An aspartate on a strand of the target, a negative charge beside a patch of valine, isoleucine and methionine side chains, was the most distinctive residue of this binding site. The target was an aminoglycoside nucleotidyltransferase from Cyanophyceae, and the binder was a three-helix miniprotein of 63 residues.

Target sequence: MNDAVSENHIQALKFIIPIFEEHNITYRITGGLAGNLYGSHWELHDIDIEVARKDIELVAELFKEYIAIDLMRIVDDEFDLFMMTLVIHGVDVEINQAEEAFIYHHDTPVKLDDDLSVFNTFYYEGLRLKVKPLKQIIEYKELLGRHQDVIDLITLTS

Starting binder sequence: MSEEEKRLVKEHRELARELVKEFSLEVVMRFVKEYREAKPKGAEEMLEFLKAFIERAEKERKQ

This is the structural model for those sequences.
């Protein structure tokens, strides 16, 4: 059972994805939602979507009424990337620029995969979703040292 | 999304812009980190979280 995804998450997706499709936004779902789509039971908080640099300013314009934190560079102990935060139906939606995104492995930056033409398609709640390949999610979880997450994902091999 | 939620989100955006303008990058990144750890749910909690953060940051600046 994939009950981690709430009705509010579904409503946020039903608002976002049709608009992305209408405007040919290049994107992939990643993070906890991607894990849930592959079958994990992780608790879901925000929706994480990576978007091509060529499209991210258009996304900001299309969703301008929902921006809680403007697009800016975010640097913490795990990530160095550009991101904006939307709130839609009470759900945080974190939209990051796919290009120039880095994670830290033992204080060394490692560039994340940014080829958004590579994805798996999921049909979920009447939506067609483009999702980051499971292997790529496992890889970045390994680099971050998220060992339990890696174990959880490996058991979901399709 | 309700018109009230849209107003709260707009207020949050404007206040977040003020945070970025008035405080150092280090303080702003601390806000982002604390926000992501606290995970406020919905626009009202999000806005209250930001207001509380700014209040604390202002007190620290006065010390």
């Amino acid at each position: 059972m994939n009950d981690a995804v709430s009705e509010n998450h579904i409503q946020a997706l039903k608002f976002i994805i049709p608009i992305f499709e209408e405007h040919n936004i290049t994107y992939r779902i990643t993070g906890g939602l991607a894990g849930n789509l592959y079958g994990s039971h992780w608790e879901l908080h925000d929706i994480d979507i990576e978007v091509a640099r060529k499209d991210i300013e258009l996304v900001a314009e299309l969703f301008k009424e929902y921006i809680a934190i403007d697009l800016m560079r975010i640097v913490d102990d795990e990530f160095d990337l550009f991101m904006m935060t939307l709130v839609i139906h009470g759900v945080d939606v974190e939209i990051n620029q796919a290009e120039e995104a880095f994670i830290y492995h033992h204080d060394t930056p490692v560039k994340l995969d940014d080829d958004l033409s590579v994805f798996n398609t999921f049909y979920y709640e009447g939506l067609r979703l483009k999702v980051k390949p499971l292997k790529q999610i496992i890889e970045y979880k390994e680099l971050l040292g998220r060992h339990q997450d890696v174990i959880d994902l490996i058991t979901l091999t399709s | 999304m309700s018109e009230e939620e849209k107003r709260l989100v707009k207020e949050h955006r404007e206040l977040a812009r003020e945070l970025v303008k008035e405080f150092s990058l280090e303080v702003v990144m601390r806000f982002v980190k604390e926000y992501r750890e606290a995970k406020p749910k919905g626009a009202e909690e999000m806005l209250e979280f930001l207001k509380a953060f700014i209040e604390r940051a202002e007190k620290e600046r006065k010390q």

All structures and effects described here came from computation, and none was measured in an experiment.

In the starting model, the binder's first helix lay along target residues K64 to D70. Its second helix reached the target's I74, V75, E94 and the strand aspartate, D92, while its third helix set M46 against the target's A68 and V87. Each variant was made from the running best, initially the starting design, and compared with it. Substitutions always refer to the binder.

## Variant 1: V32→F

V32, in the binder's second helix, touched only I74 of the target. Replacing it with phenylalanine was predicted to be beneficial. The ring kept that contact and also reached the target's I69 and M72, probably covering a hydrophobic patch that valine was too short to span. Elsewhere, binder M46 traded its contact with target A68 for one with D92. V32→F was carried forward.

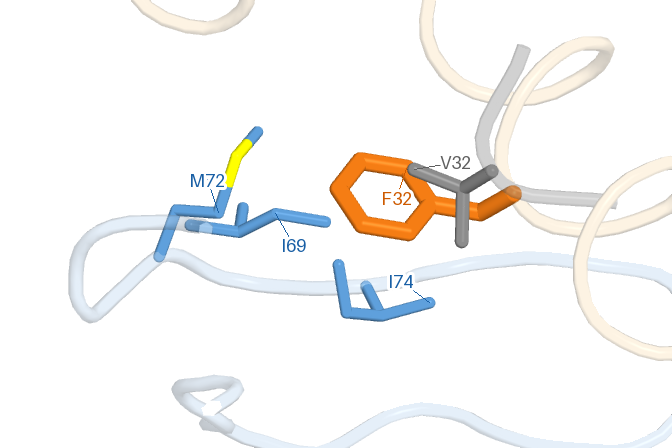
V32→F beside target I69, M72 and I74, with the old side chain in gray, the new one in orange and target residues in blue. Only one of the repeated predictions is pictured each time, with dashes for its possible hydrogen bonds; the discussion ignores those that don't recur across predictions.

## Variant 2: V9→W/V28→T

Binder V9, in the first helix, nestled among the target's Y66, A68 and V87, while V28 in the second helix grazed target M72. The pair of substitutions was predicted to be strongly deleterious, and no reliable binding arrangement emerged. Tryptophan may have been too large for the valine's space, although the polar threonine could also have contributed.

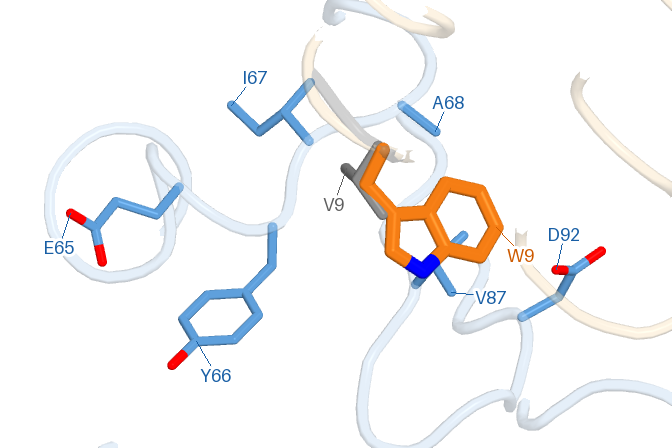
V9→W laid onto the earlier design's pose, near target Y66, A68 and V87.

## Variant 3: K6→L/M46→K

This variant removed a charge from binder K6, which only brushed target E65, and added one at M46, which rested against target V87 and D92. The prediction was strongly deleterious, with the binder no longer placed confidently. Putting a charge against a hydrophobic valine is a plausible cost, but this variant could not separate the two substitutions.

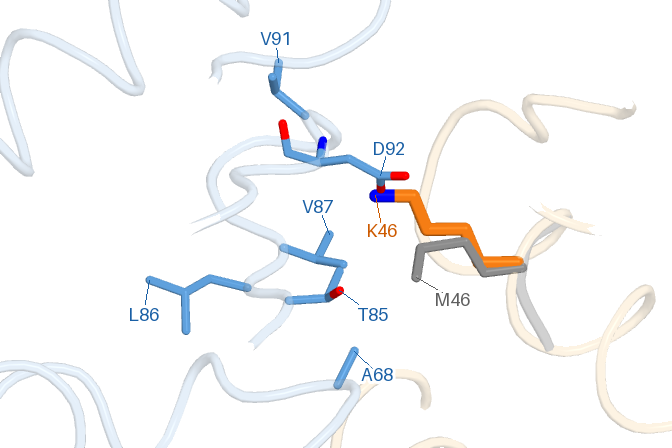
M46→K superimposed on the earlier design's pose, near target A68, V87 and D92.

## Variant 4: R13→K/F32→H

R13, in the binder's first helix, hydrogen-bonded to the backbone of target K64, lay against I67 and A68, and formed a salt bridge with D70. Binder F32 covered the target's I69, M72 and I74. Together, lysine and histidine were predicted to be strongly deleterious, leaving no dependable model of the complex. Both look conservative, yet lysine lacks arginine's broad hydrogen-bonding group and histidine is more polar than phenylalanine, so either could have been responsible.

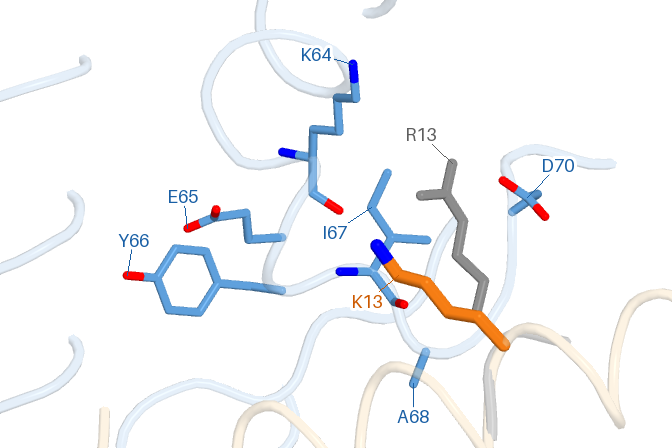
R13→K on the earlier design's pose, with target K64, I67, A68 and D70.

## Variant 5: H12→F

Binder H12, in the first helix, touched the target's A68 and I69 and hydrogen-bonded to the A68 backbone. Phenylalanine here had a strongly deleterious predicted effect, and the binder's position became uncertain. A purely hydrocarbon ring cannot satisfy a polar backbone group, and its extra bulk may also have fitted poorly against this target loop.

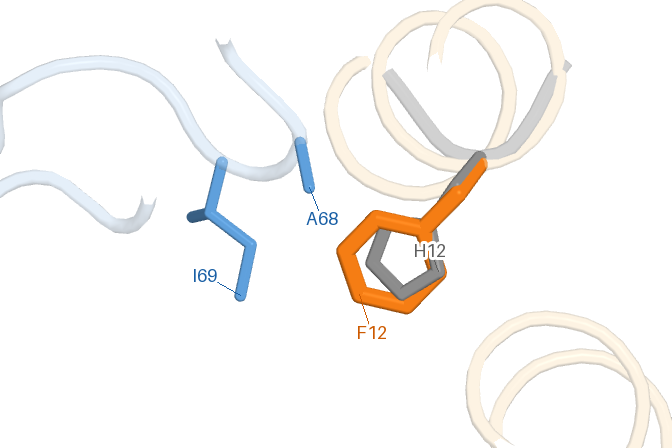
H12→F laid onto the earlier design's pose, beside target A68 and I69.

## Variant 6: M46→K

Here the third-helix methionine lying against target V87 and D92 became lysine with no accompanying change. This was predicted to be strongly deleterious and gave no trustworthy complex. In this background, then, lysine alone was enough to do the damage, perhaps because its charge could not settle where methionine had fitted.

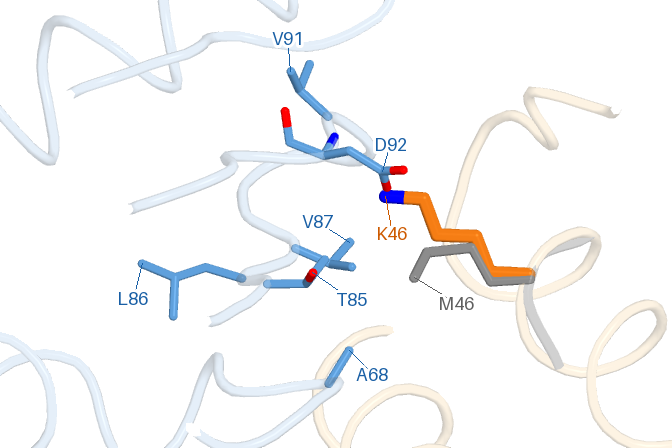
M46→K on the earlier design's pose, among target T85, V87, V91 and D92.

## Variant 7: G42→T/M46→K

G42, in the loop before the binder's third helix, made only glancing contact with target G90. It became threonine while M46, against target V87 and D92, became lysine. The combination was predicted to be beneficial and became the running best.

K46 retained the methionine's contacts and added a salt bridge with target D92 and a hydrogen bond to the G90 backbone. Binder K6 gained a salt bridge with target E65, and binder A16 and V28 met target I69 and M72, respectively. Binder H12 lost its hydrogen bond and its contact with target I69, and binder K33 lost a salt bridge with target D77.

T42 itself still only skimmed the target, so its contacts do not explain the reversal. Threonine is less flexible than glycine and may have shaped the loop so that the lysine could reach its partners. G42→T was never tried alone.

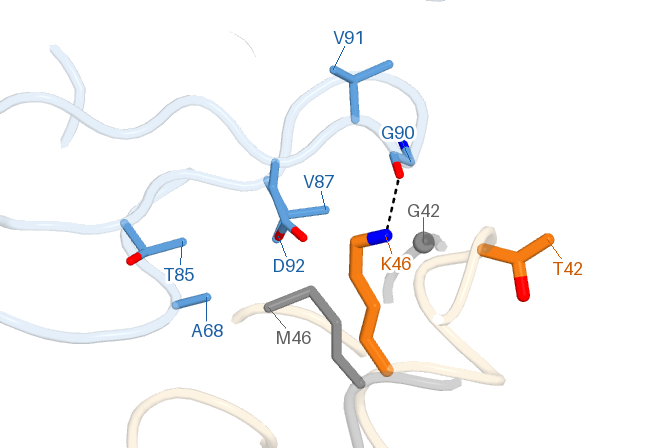
G42→T/M46→K with target V87, G90, V91 and D92.

## Variant 8: E44→K

E44, in the binder's third helix, had no lasting contact with the target. Reversing its charge was predicted to be neutral, and the running best was retained. The lysine found no steady partner either, which probably explains the indifference.

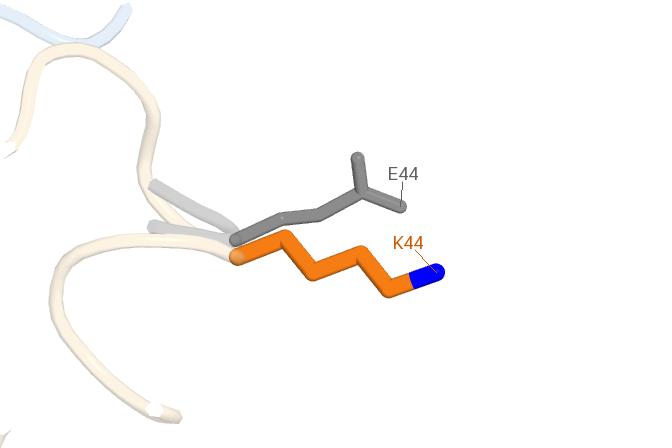
E44→K, with no target residue close enough to be drawn.

## Variant 9: V9→W

Tryptophan alone now replaced the binder valine seated among target Y66, A68 and V87. The computed effect was strongly deleterious, with no credible placement of the binder. V9→W therefore needed no help from V28→T to disrupt the model, most likely because this snug site could not hold an indole ring.

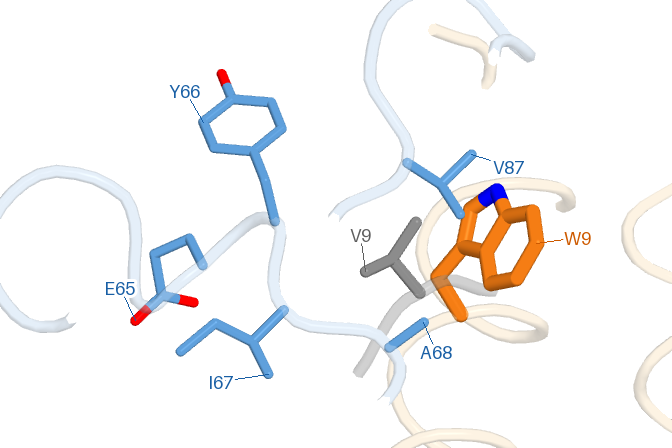
V9→W with target Y66, I67, A68 and V87.

## Variant 10: F32→V/Y35→R

In the binder's second helix, F32 now touched target I69, M72, I74 and M83, and Y35 leaned on target D92 and hydrogen-bonded to it. Changing both came out neutral in the prediction, so neither substitution was kept. V32 reached only target I74, but R35 contacted I69 and formed a salt bridge with D92. Binder H12 also regained its backbone hydrogen bond, while A16 lost touch with target I69. The gains may have offset the loss of the phenylalanine ring.

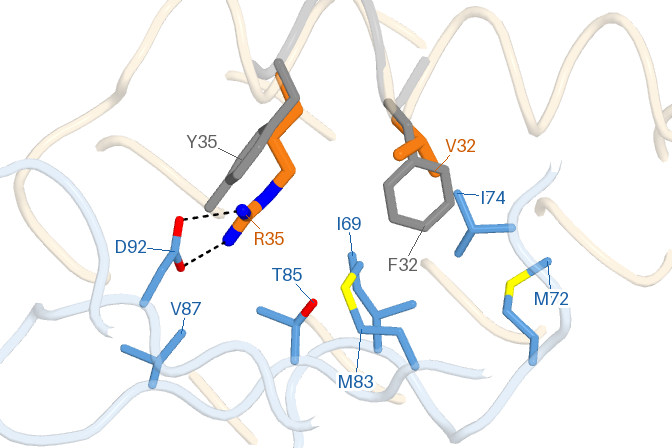
F32→V/Y35→R with target I69, M72, I74, M83 and D92.

## Variant 11: R13→K/K39→L

Binder R13 linked the target's K64 backbone, I67, A68 and D70, and the binder loop residue K39 rested on target H45. A strongly deleterious effect was predicted for the pair, and the complex could not be modelled with confidence. R13→K had now appeared in two such variants, suggesting that lysine could not reproduce arginine's bonding, although it was never isolated.

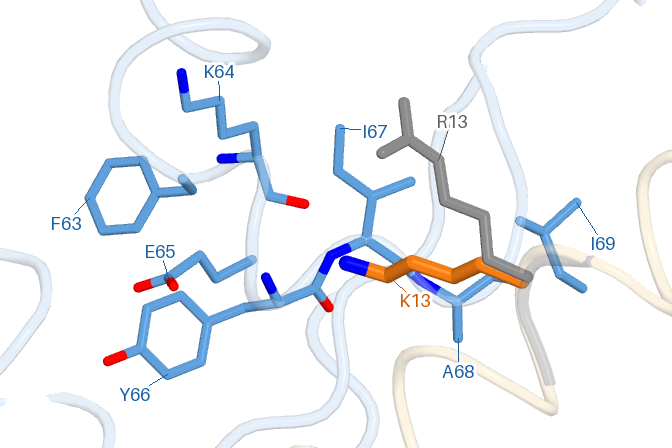
R13→K superimposed on the earlier design's pose, near target K64, I67 and A68.

## Variant 12: K6→V/M29→V

Valine replaced both binder K6, salt-bridged to target E65, and the second-helix M29, which lay across target I74 and V75. This was predicted to be deleterious. V6 merely grazed the target's E65 and Y66, V29 touched D76 in place of the hydrophobic pair, and binder V28 lost contact with target M72. The missing salt bridge, the shorter reach at position 29, or both could account for the decline.

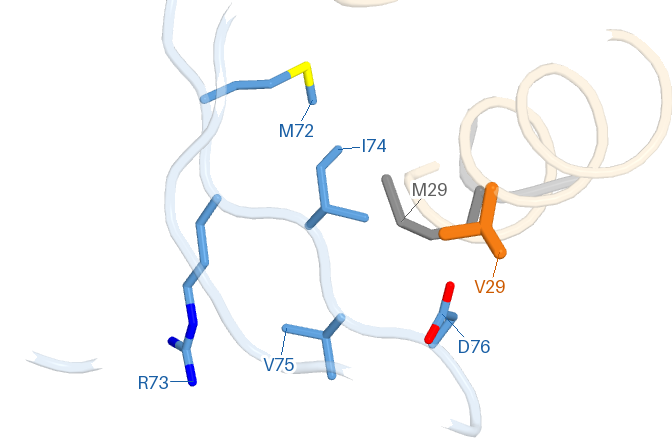
M29→V beside target I74, V75 and D76.

## Variant 13: K62→A

K62, near the end of the binder's third helix, made no persistent target contact. Trimming it to alanine was predicted to be neutral and was not carried forward. A62 likewise stayed out of the interface. Binder K6 gained a contact with target Y66 and binder A16 lost one with target I69, with no evident net effect.

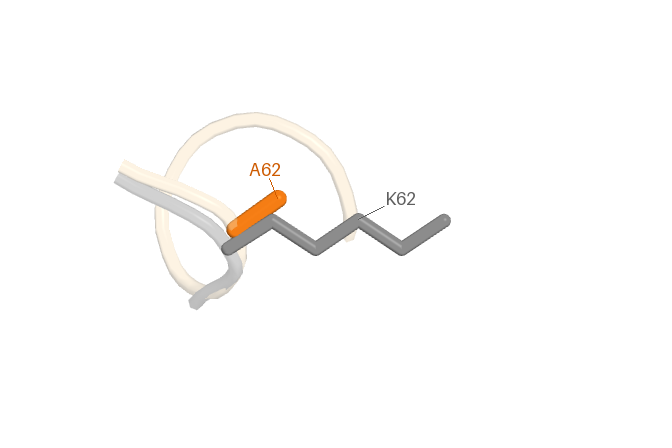
K62→A, with no target residue near enough to be shown.

## Variant 14: Y35→R/R36→L

These second-helix neighbours both faced target aspartates, with Y35 hydrogen-bonded to D92 and R36 by now salt-bridged to D76. Their joint replacement was predicted to be strongly deleterious, and no reliable arrangement was found. Since R35 had been tolerated in variant 10, suspicion falls on the loss of the R36 salt bridge. However, that variant also had valine at position 32, and arginine might fit less well beside F32.

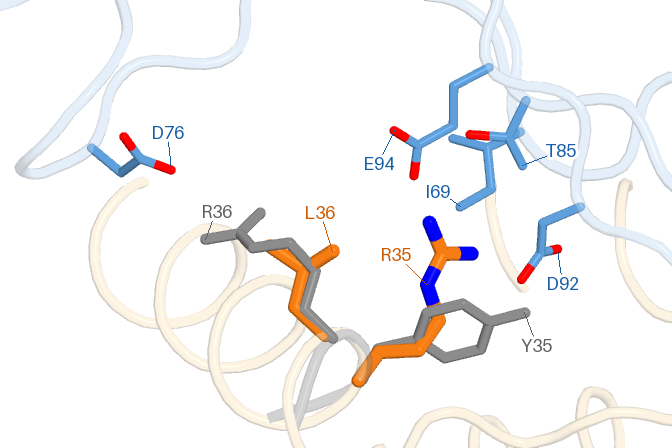
Y35→R/R36→L on the earlier design's pose, with target I69, D76, D92 and E94.

## Variant 15: R13→F/M29→V

Binder R13, bonded to the target's K64 backbone and D70, became phenylalanine, and M29, over target I74 and V75, became valine. The predicted outcome was strongly deleterious, without a convincing complex. M29→V had been part of a milder decline in variant 12, which points toward R13→F, whose ring can form neither of arginine's polar bonds.

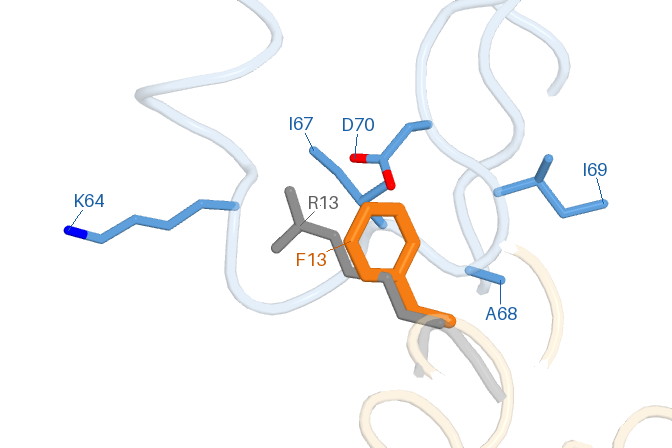
R13→F laid onto the earlier design's pose, near target K64, I67, A68 and D70.

## Variant 16: R17→N/T42→Q

R17, in the binder's first helix, shared target D70 with R13, while T42 lay at the fringe of target G90. Substituting both was predicted to be strongly deleterious and left the binding mode unresolved. Asparagine is short and uncharged, so it could not keep the salt bridge. Glutamine may also have removed whatever support threonine gave binder K46.

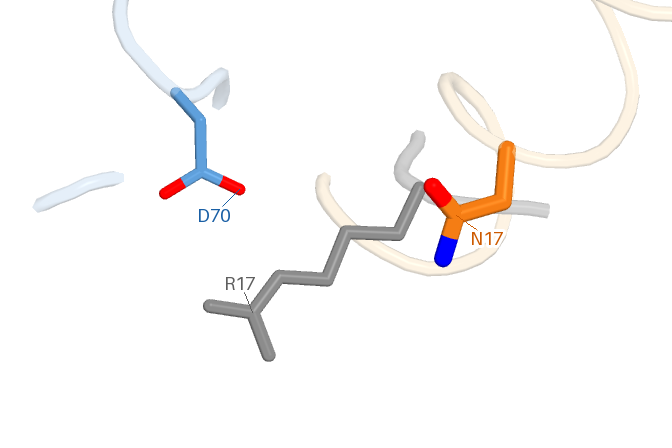
R17→N superimposed on the earlier design's pose, beside target D70.

## Variant 17: R36→H/K46→R

Binder R36 paired with target D76, and binder K46 engaged target V87, D92 and the G90 backbone. Histidine and arginine at these positions proved strongly deleterious in the prediction, with no well-defined complex. Histidine, shorter and mostly uncharged, is probably a poor partner for the aspartate, while arginine keeps lysine's charge but may have been too bulky. Their separate effects remained unknown.

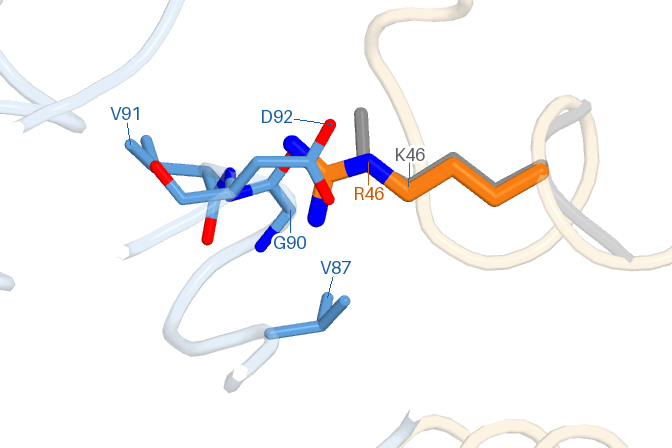
K46→R on the earlier design's pose, with target V87, G90, V91 and D92.

## Variant 18: A16→T

The small A16, in the binder's first helix, sat against target I69. Threonine was predicted to be deleterious there. It kept that contact and even added a hydrogen bond to the backbone of target A68, but binder V28 lost its contact with target M72. The branched side chain may have nudged the helices, showing how a new hydrogen bond can come at a cost elsewhere.

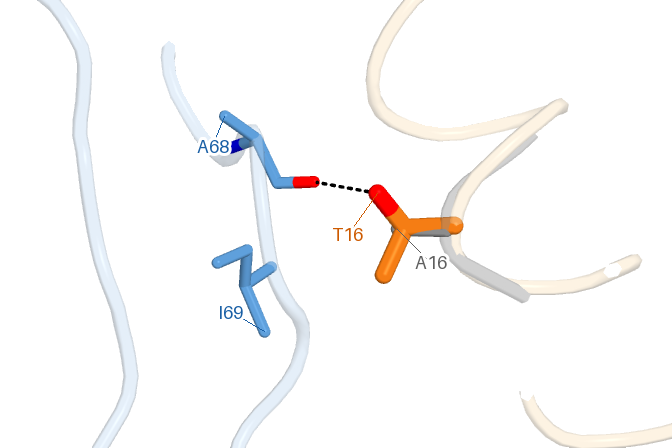
A16→T beside target A68 and I69.

## Variant 19: K46→L

Leucine replaced the binder lysine that lay along target V87 and bonded to D92 and the G90 backbone. The substitution was predicted to be strongly deleterious, and the binder could not be positioned reliably. Leucine can make neither polar bond. Because uncharged methionine had served in earlier designs, leucine's branched shape may have mattered as well.

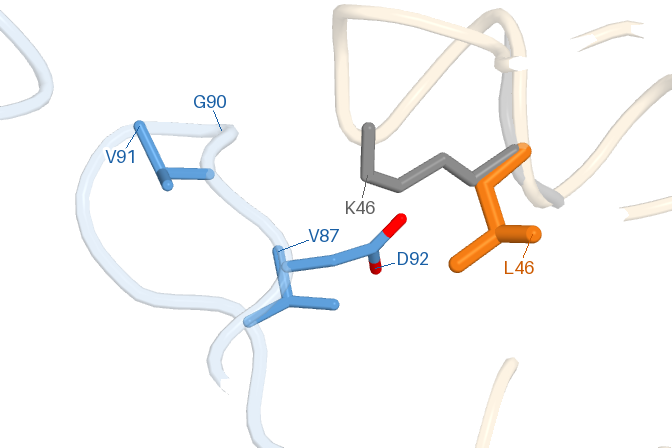
K46→L laid onto the earlier design's pose, near target V87, G90 and D92.

## The final design

The overall best was variant 7, carrying V32→F/G42→T/M46→K. Together these substitutions were predicted to be strongly beneficial relative to the start, and the interface was modelled with confidence.

Final binder sequence: MSEEEKRLVKEHRELARELVKEFSLEVVMRFFKEYREAKPKTAEEKLEFLKAFIERAEKERKQ

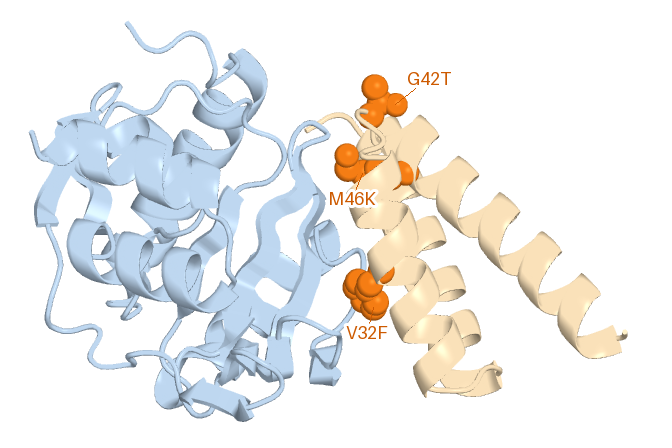
The whole final complex, with the target in pale blue, the binder in pale orange and the side chains that differ from the start as orange spheres.

## What this target wants from a binder

The predictions favored hydrophobic side chains sized to their sites. A large ring at binder position 32 spanned the target's I69, M72, I74 and M83, although valine there with arginine at 35 did about as well. A compact valine suited position 9, against target Y66, A68 and V87, and alanine suited position 16. A long methionine at 29 covered target I74 and V75, though it was only ever changed alongside another residue.

Around this core, the predictions favored positive charges facing the target's acidic residues. The clearest case was lysine at 46 against target D92, which helped only when accompanied by threonine at 42. Binder R13 and R17 paired with target D70, R36 with target D76, and K6 with target E65, but the evidence for these came from double substitutions. Polar rings completed the interface, with binder H12 against target A68 and binder Y35 against target D92.

The predictions argued against tryptophan at 9, phenylalanine at 12, threonine at 16, leucine at 46, and lysine at 46 while glycine remained at 42. More tentatively, they disfavored replacing the interface arginines, even with lysine at 13. Changes away from the target, at 44 and 62, offered no predicted gain.